The target is an RNA polymerase sigma factor from Rikenellaceae.

Target sequence, possibly a single domain: MRQQQEHDLIERIAGGDTEAFAVLVDRYAHTVHALVARIVVTAEDAEEVTQDVFLKVFDHLPRFDGRSSLATWIYRIAFNTAVSHARRRRRPTCPIDERRIAAITDDEAERLEEMVERQQALDSLAAAIEALEADERALVTLRYYDDRSVAECAAITGLTEANVKVRLHRIRKKLYAMITSATNEYK

Starting minibinder: DRDRDRDRDGDRDRDERIAWARYMYQIMKEEEGDEFDEDEAERLAELLNEAEDMSDDEFDDLVDELKRAFKKVMRIRFRRLWRRDRDRDRDRD

Modelled complex:
């Protein structure tokens, strides 16, 4: 049902139907903006990048080949555009010693999920997420804010599912290291 | 003979690009009405009517200008979407 509606929408847009493109924009504007806003630095940047995303969607839609859903394809454009923008914006990040990340056990990293469930250290977690590299922040956003499966994250980012899992595992350890009191040197 | 191949490819690409540029213009005009500057709209329409005779550089400049205008229209549409959501939330209590 939804897949057939997407095919009809794409065909109408290819035929020059301006109302069909407006339907596409209205359907995806909120979710694209939400993804972009968590990756880029300012609200103004998020508005600019969201505009860039839909211009790119318009420009490239005739070449959409249907190998992924329309949603996945649009989110891939949004991900790539936002990450590229954030990398050009020289945002301060919090470098963490690789040895420190490696020392975090899997049990310790799982405590992050317990802290979130109990609404503990949420301000510290938000600050830690802000301090991640742009691609790390984007992956966290897809997985944990947008509730995308590992398979969906892989499709959007262009990574393998195995690589998504490895990166998310490392990111959880990194976030835990940032918010625990053992790392006060970054304060 | 290389010149012939280049000329033929350029002519085909230009007509397709003009058609897509006109579609972009029509989206902008129909979607935002009063908020799309009428003088700018008229100027862009006149340029599109001349697009077949433009040099590649002139046409690329026109496309860039259309893209900037398209982004302005999208910004206006997004701000309207945000206003509608906010107004609905306030009425809900």
């Amino acid at each position: 049902m939804r897949q057939q509606q997407e095919h009809d929408l794409i065909e109408r847009i290819a035929g020059g139907d301006t109302e069909a493109f407006a339907v596409l924009v209205d359907r995806y504007a909120h979710t694209v903006h939400a993804l972009v806003a968590r990756i880029v630095v300012t609200a103004e940047d998020a508005e600019e990048v969201t505009q860039d995303v839909f211009l790119k969607v318009f420009d490239h839609l005739p070449r959409f080949d249907g190998r992924s859903s329309l949603a996945t394809w649009i989110y891939r454009i949004a991900f790539n555009t936002a990450v590229s923008h954030a990398r050009r914006r020289r945002r301060p990040t919090c470098p963490i010693d690789e040895r420190r990340i490696a020392a975090i056990t899997d049990d310790e990293a799982e405590r992050l999920e317990e802290m979130v469930e109990r609404q503990q250290a949420l301000d510290s977690l938000a600050a830690a997420i802000e301090a991640l590299e742009a691609d790390e922040r984007a992956l966290v956003t897809l997985r944990y804010y947008d509730d995308r499966s590992v398979a969906e994250c892989a499709a959007i980012t262009g990574l393998t599912e195995a690589n998504v899992k490895v990166r998310l595992h490392r990111i959880r350890k990194k976030l835990y290291a940032m918010i625990t009191s053992a790392t006060n040197e970054y304060k | 003979d290389r010149d012939r191949d280049r000329d033929r490819d350029g002519d085909r690409d230009r007509d397709e690009r003009i058609a897509w540029a006109r579609y972009m213009y029509q989206i902008m005009k129909e979607e935002e009405g009063d908020e799309f500057d009428e003088d700018e709209a008229e100027r862009l329409a006149e340029l599109l009517n001349e697009a077949e005779d433009m040099s590649d550089d002139e046409f690329d400049d026109l496309v860039d200008e259309l893209k900037r205008a398209f982004k302005k229209v999208m910004r206006i549409r997004f701000r309207r979407l945000w206003r509608r959501d906010r107004d609905r939330d306030r009425d809900r209590d």

All structures and binding effects here are inferred by computation, not measured.

Q26H+R75L scores far below the starting design, which serves as the reference until a variant beats it. Binder Gln26 in helix 1 only grazes target Thr18, while Arg75 in helix 3 rests against target Gln51. The variant cannot be placed reliably, and these modest contacts don't explain so large a drop.

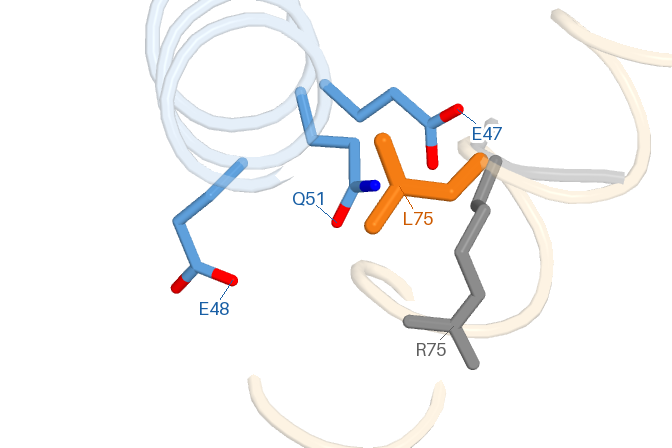
R75L overlaid on the reference pose near target Glu47, Glu48 and Gln51, with the old side chain gray, the new one orange and target residues blue. Here and below, any dashes link polar atoms that lie close in one sampled model; the text counts only contacts that most of the models share.

I27M+F78H is predicted to impair binding. In binder helix 1, Met27 keeps isoleucine's contacts with target Thr18 and Phe21 but loses Phe58. In helix 3, Phe78 lies against target Val25, Ala29, Thr50, Gln51 and Phe54, whereas histidine meets only His33. Either swap could be giving up useful hydrophobic burial.

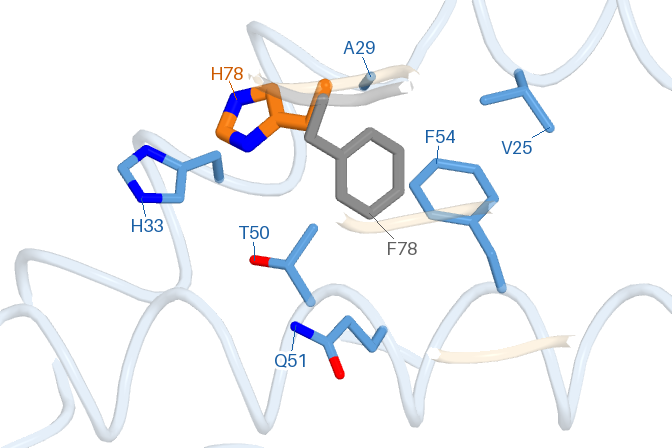
F78H with target Val25, Ala29, His33 and Phe54.

The calculation strongly disfavors Y23Q+K71R. Binder Tyr23 in helix 1 hydrogen-bonds to the target backbone at Ile13 and Asp17 and leans on Phe58. Lys71 in helix 3 forms salt bridges with target Glu48 and Asp52. The new contacts are uncertain; since arginine keeps the charge, the lost ring is the likelier cause, though unproven.

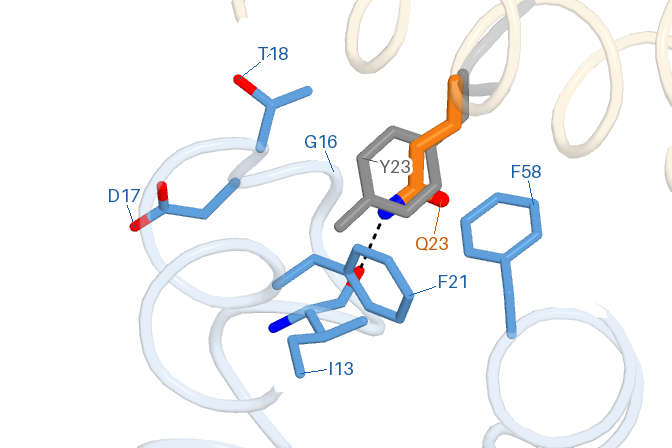
Y23Q with target Ile13, Asp17 and Phe58.

M24F+F70V is expected to be a much weaker binder. Met24 in binder helix 1 and Phe70 in helix 3 converge on target Phe58, with Phe70 also covering target Phe21 and Leu55. No dependable complex emerges. Enlarging one side chain and shrinking the other may spoil the fit even though both stay hydrophobic.

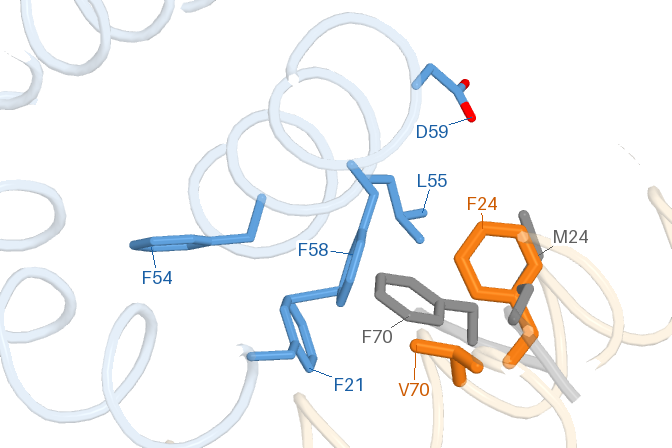
M24F+F70V with target Phe21, Leu55 and Phe58.

I27S+W82V scores far below the reference. Binder Ile27 sits against target Thr18, Phe21 and Phe58, and Trp82, late in helix 3, against target His30 and His33. The variant's placement is unresolved. Both swaps remove bulk, and serine probably makes a poor partner for two aromatic rings.

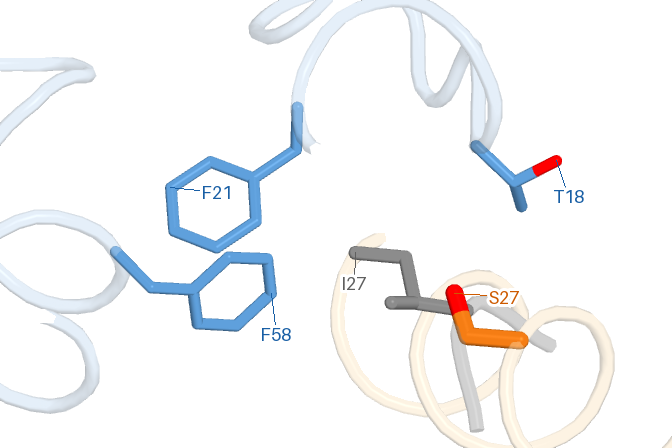
I27S with target Thr18, Phe21 and Phe58.

W20F+Q26A is disfavored by the calculation. Trp20 in binder helix 1 touches target Phe58 and Pro62 and hydrogen-bonds to the Phe58 backbone. Phenylalanine lacks that side-chain donor, while alanine trims the peripheral binder Gln26. The missing bond may matter, but there is no trustworthy new geometry to check.

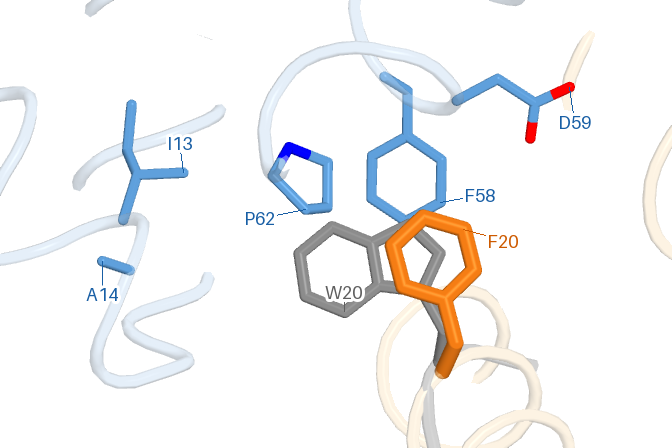
W20F with target Phe58 and Pro62.

K71H+R75H is predicted to impair binding severely. These helix 3 residues of the binder face target Glu48, Gln51, Asp52 and Leu55. Where the variant sits is unclear, but mostly neutral histidines would plausibly serve this acidic stretch less well than long, positive side chains.

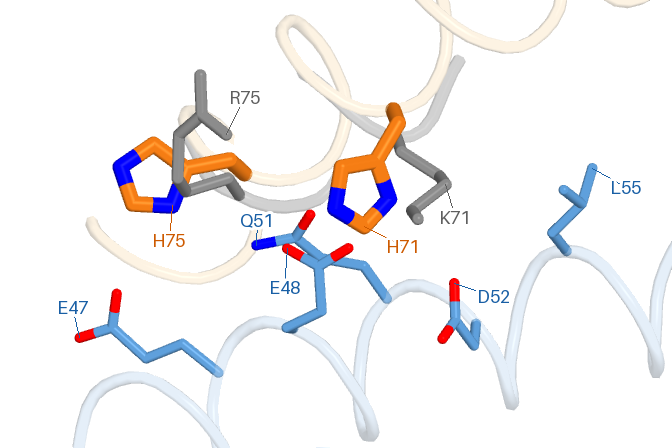
K71H+R75H overlaid on the reference pose, with target Glu48, Gln51 and Asp52.

With F78N+L81V, a far weaker binder is expected. Asparagine puts a small polar group where binder Phe78 covers target Val25, Ala29 and Phe54. A turn away, valine shortens binder Leu81, which touches target Asp26. No reliable arrangement is found; lost burial and valine's low helix propensity could both contribute.

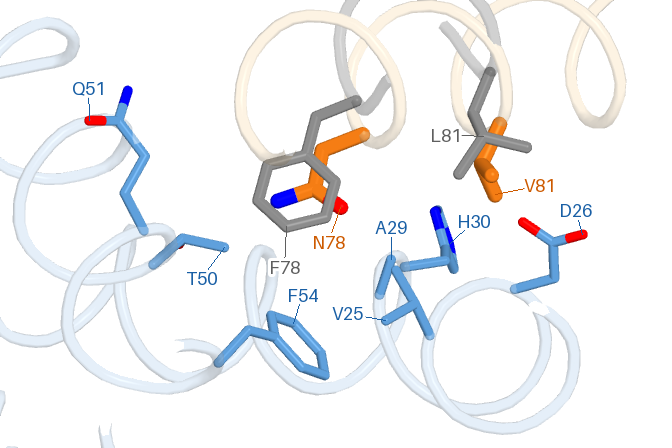
F78N+L81V with target Val25, Asp26, Ala29 and Phe54.

F70Y+R75Q scores below the reference. The binder adopts a different pose: Tyr70 has no lasting target contact, and Gln75 meets target Leu122 instead of Gln51. The added hydroxyl may be unwelcome among target Phe21, Leu55 and Phe58, though its effect cannot be separated from losing arginine.

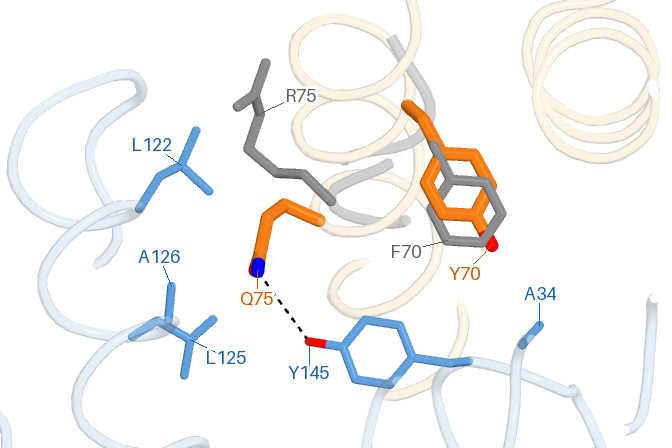
F70Y+R75Q with the old binder overlaid on the new pose, near target Leu122, Leu125 and Tyr145.

W20L+Y23I is heavily disfavored by the calculation. Both binder helix 1 aromatics give way to aliphatic side chains that cannot hydrogen-bond to the target backbone at Phe58, Ile13 or Asp17. The resulting complex is uncertain, but hydrophobicity alone seems insufficient for this pair.

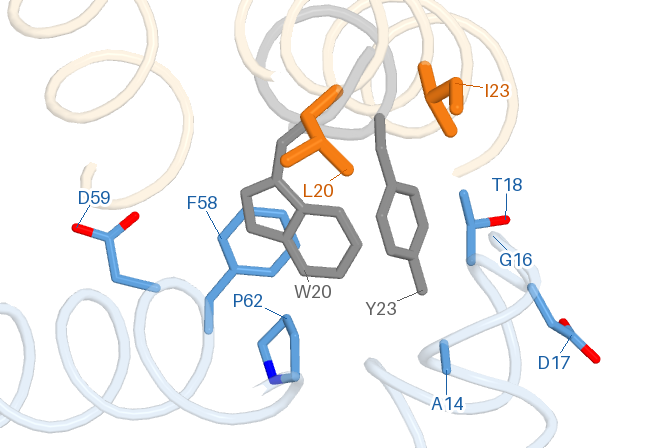
W20L+Y23I overlaid on the reference pose, with target Asp17, Phe58 and Pro62.

For R77E+R79K, the prediction is impaired binding. In binder helix 3, Arg77 pairs with target Asp26 and Arg79 with target Glu47. The variant has no well-defined position. Lysine preserves its charge, so repulsion between the new glutamate and target Asp26 is the more natural suspect.

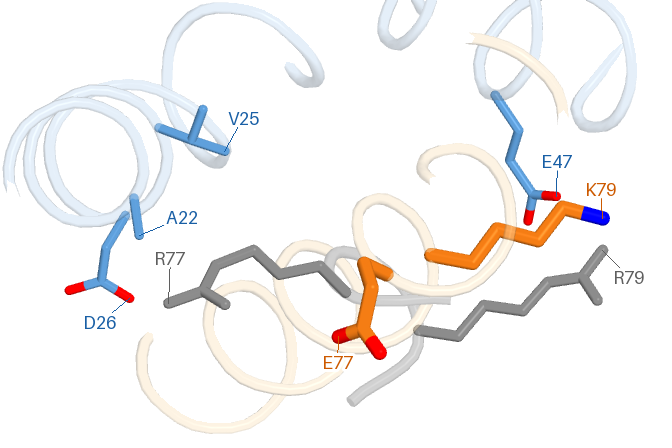
R77E+R79K with target Asp26 and Glu47.

W20Q+E30Q scores about level with the reference and is not carried forward. Binder Gln20 loses the contact with target Pro62 but still touches Phe58 and hydrogen-bonds to its backbone. Further along helix 1, Gln30 keeps glutamate's hydrogen bond to target Thr18 and also reaches Glu19. Set beside the phenylalanine and leucine variants, this suggests that a donor matters more than a ring at position 20, although each carries a second swap.

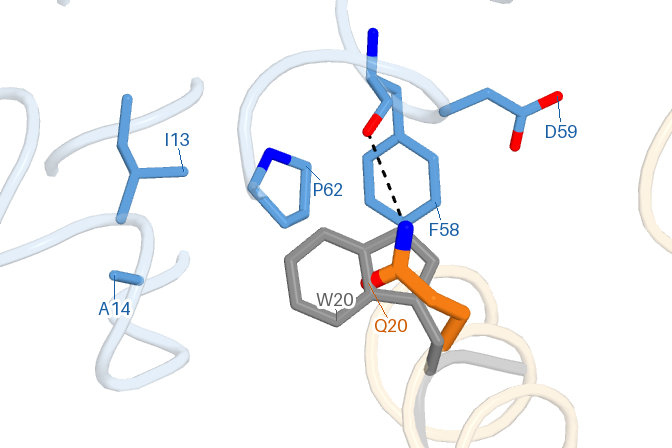
W20Q with target Ile13, Phe58 and Pro62.

Y23W+W82L is expected to bind far more weakly. Tryptophan is bulkier than binder Tyr23 and lacks the hydroxyl that reaches the target backbone at Ile13 and Asp17. Leucine removes the binder ring beside target His30 and His33. Without a credible model of the complex, the loss cannot be assigned to either swap from this variant alone.

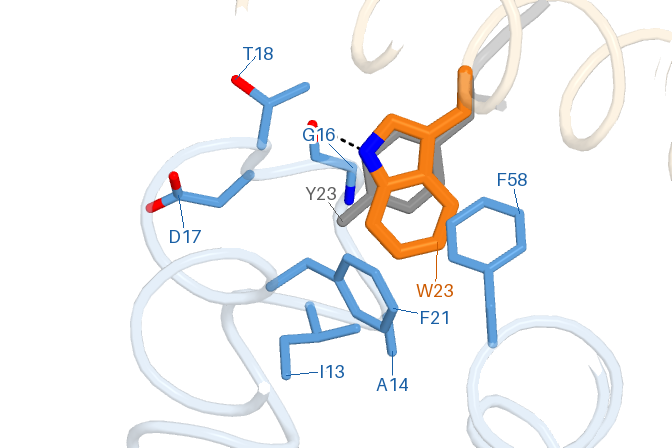
Y23W with target Ile13, Gly16, Asp17 and Phe58.

K67M+W82L is predicted to improve binding and becomes the reference. In binder helix 3, Met67 keeps lysine's contact with target Leu55 but gives up the salt bridge to Asp59. Binder Leu82 settles against target Ala29, His33 and Thr50. Elsewhere, binder Trp20 gains target Ile13 and Leu61, while Arg79 loses its salt bridge and Tyr23 its hydrogen bond to target Ile13.

A better nonpolar fit may outweigh those losses, though neither swap can take sole credit. Since leucine is acceptable here, Y23W looks like the main problem in the previous variant.

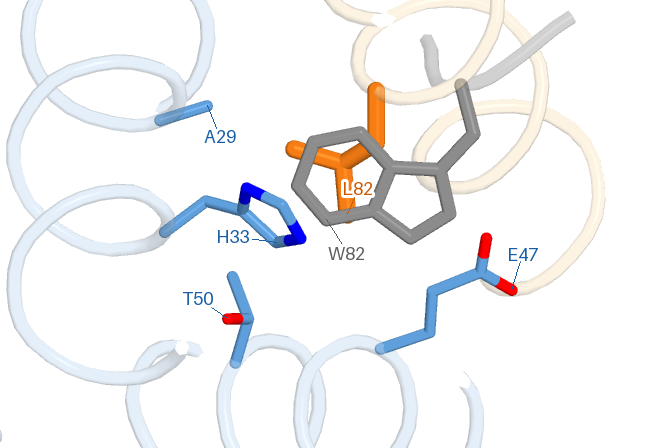
W82L with the old binder overlaid on the new pose, near target Ala29, His33 and Thr50.

Adding K71L+K72R gives a variant that scores below the new reference. Binder Lys71 pairs with target Asp52 and touches Leu55, while its neighbor Lys72 has no consistent target partner. After the swaps the pose changes, with Leu71 against target Tyr144 and Tyr145 and Arg72 just brushing Tyr144. Losing the salt bridge may help dislodge the binder, although the K71R variant shows that keeping the charge is no guarantee.

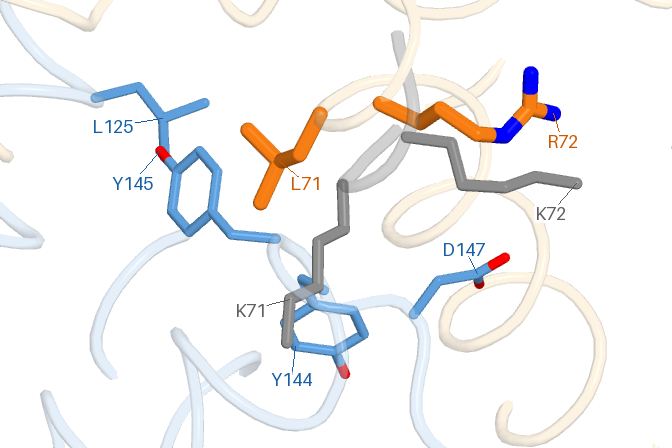
K71L+K72R with the old binder overlaid on the new pose, near target Tyr144 and Tyr145.

G10D+F78L is favored by the calculation, and both swaps are kept. Gly10, in a binder loop, has no regular target contact, whereas aspartate forms a salt bridge with target Arg63. Binder Leu78 retains target Gln51 and Phe54 and trades Val25 for Thr50. Binder Met74 also gains target Phe54, Leu82 gains target His30, and Arg79 recovers its bridge to target Glu47. Unlike histidine or asparagine, leucine keeps position 78 nonpolar, which may explain why it is accepted, but the gain could come from either swap.

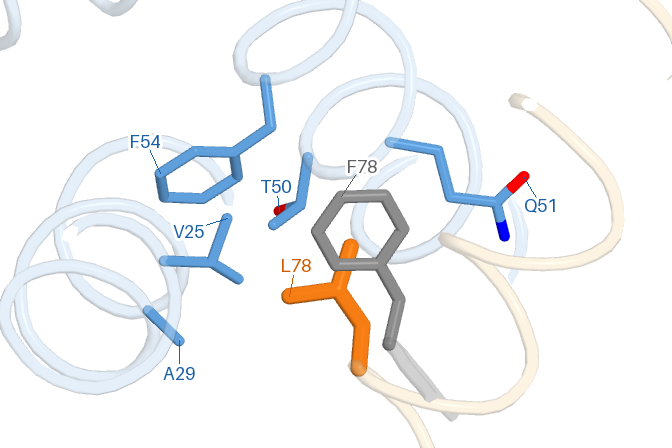
F78L with target Val25, Thr50, Gln51 and Phe54.

The best design overall is G10D+K67M+F78L+W82L, which scores far above the start and has a confidently predicted interface.

Final sequence: DRDRDRDRDDDRDRDERIAWARYMYQIMKEEEGDEFDEDEAERLAELLNEAEDMSDDEFDDLVDELMRAFKKVMRIRLRRLLRRDRDRDRDRD

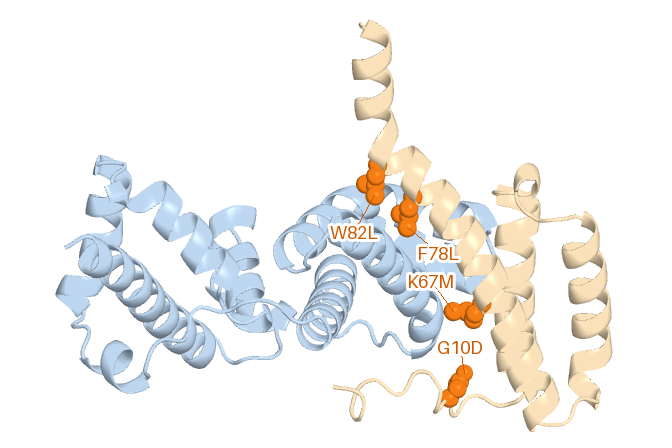
The final complex, with the target pale blue, the binder pale orange and side chains that differ from the start as orange spheres.

For this target, the predictions favor a hydrophobic core in which binder Met24, Ile27, Phe70 and Met74 cover target Phe21, Val25, Phe54, Leu55 and Phe58, extended by methionine at binder position 67 and leucines at 78 and 82. For hydrogen bonds to the target backbone, they favor tyrosine at 23 and a donor such as tryptophan or glutamine at 20. Around the edge, the preferred design matches charges: binder Lys71, Arg77 and Arg79 face target Glu48/Asp52, Asp26 and Glu47, and binder Asp10 faces target Arg63.

The calculations argue against polar replacements at binder positions 27, 70 and 78, reshaping the Met24 and Phe70 pair, replacing Tyr23, and removing positive charge at 71, 75 or 77. Because every swap is tested alongside another, each of these preferences remains an inference.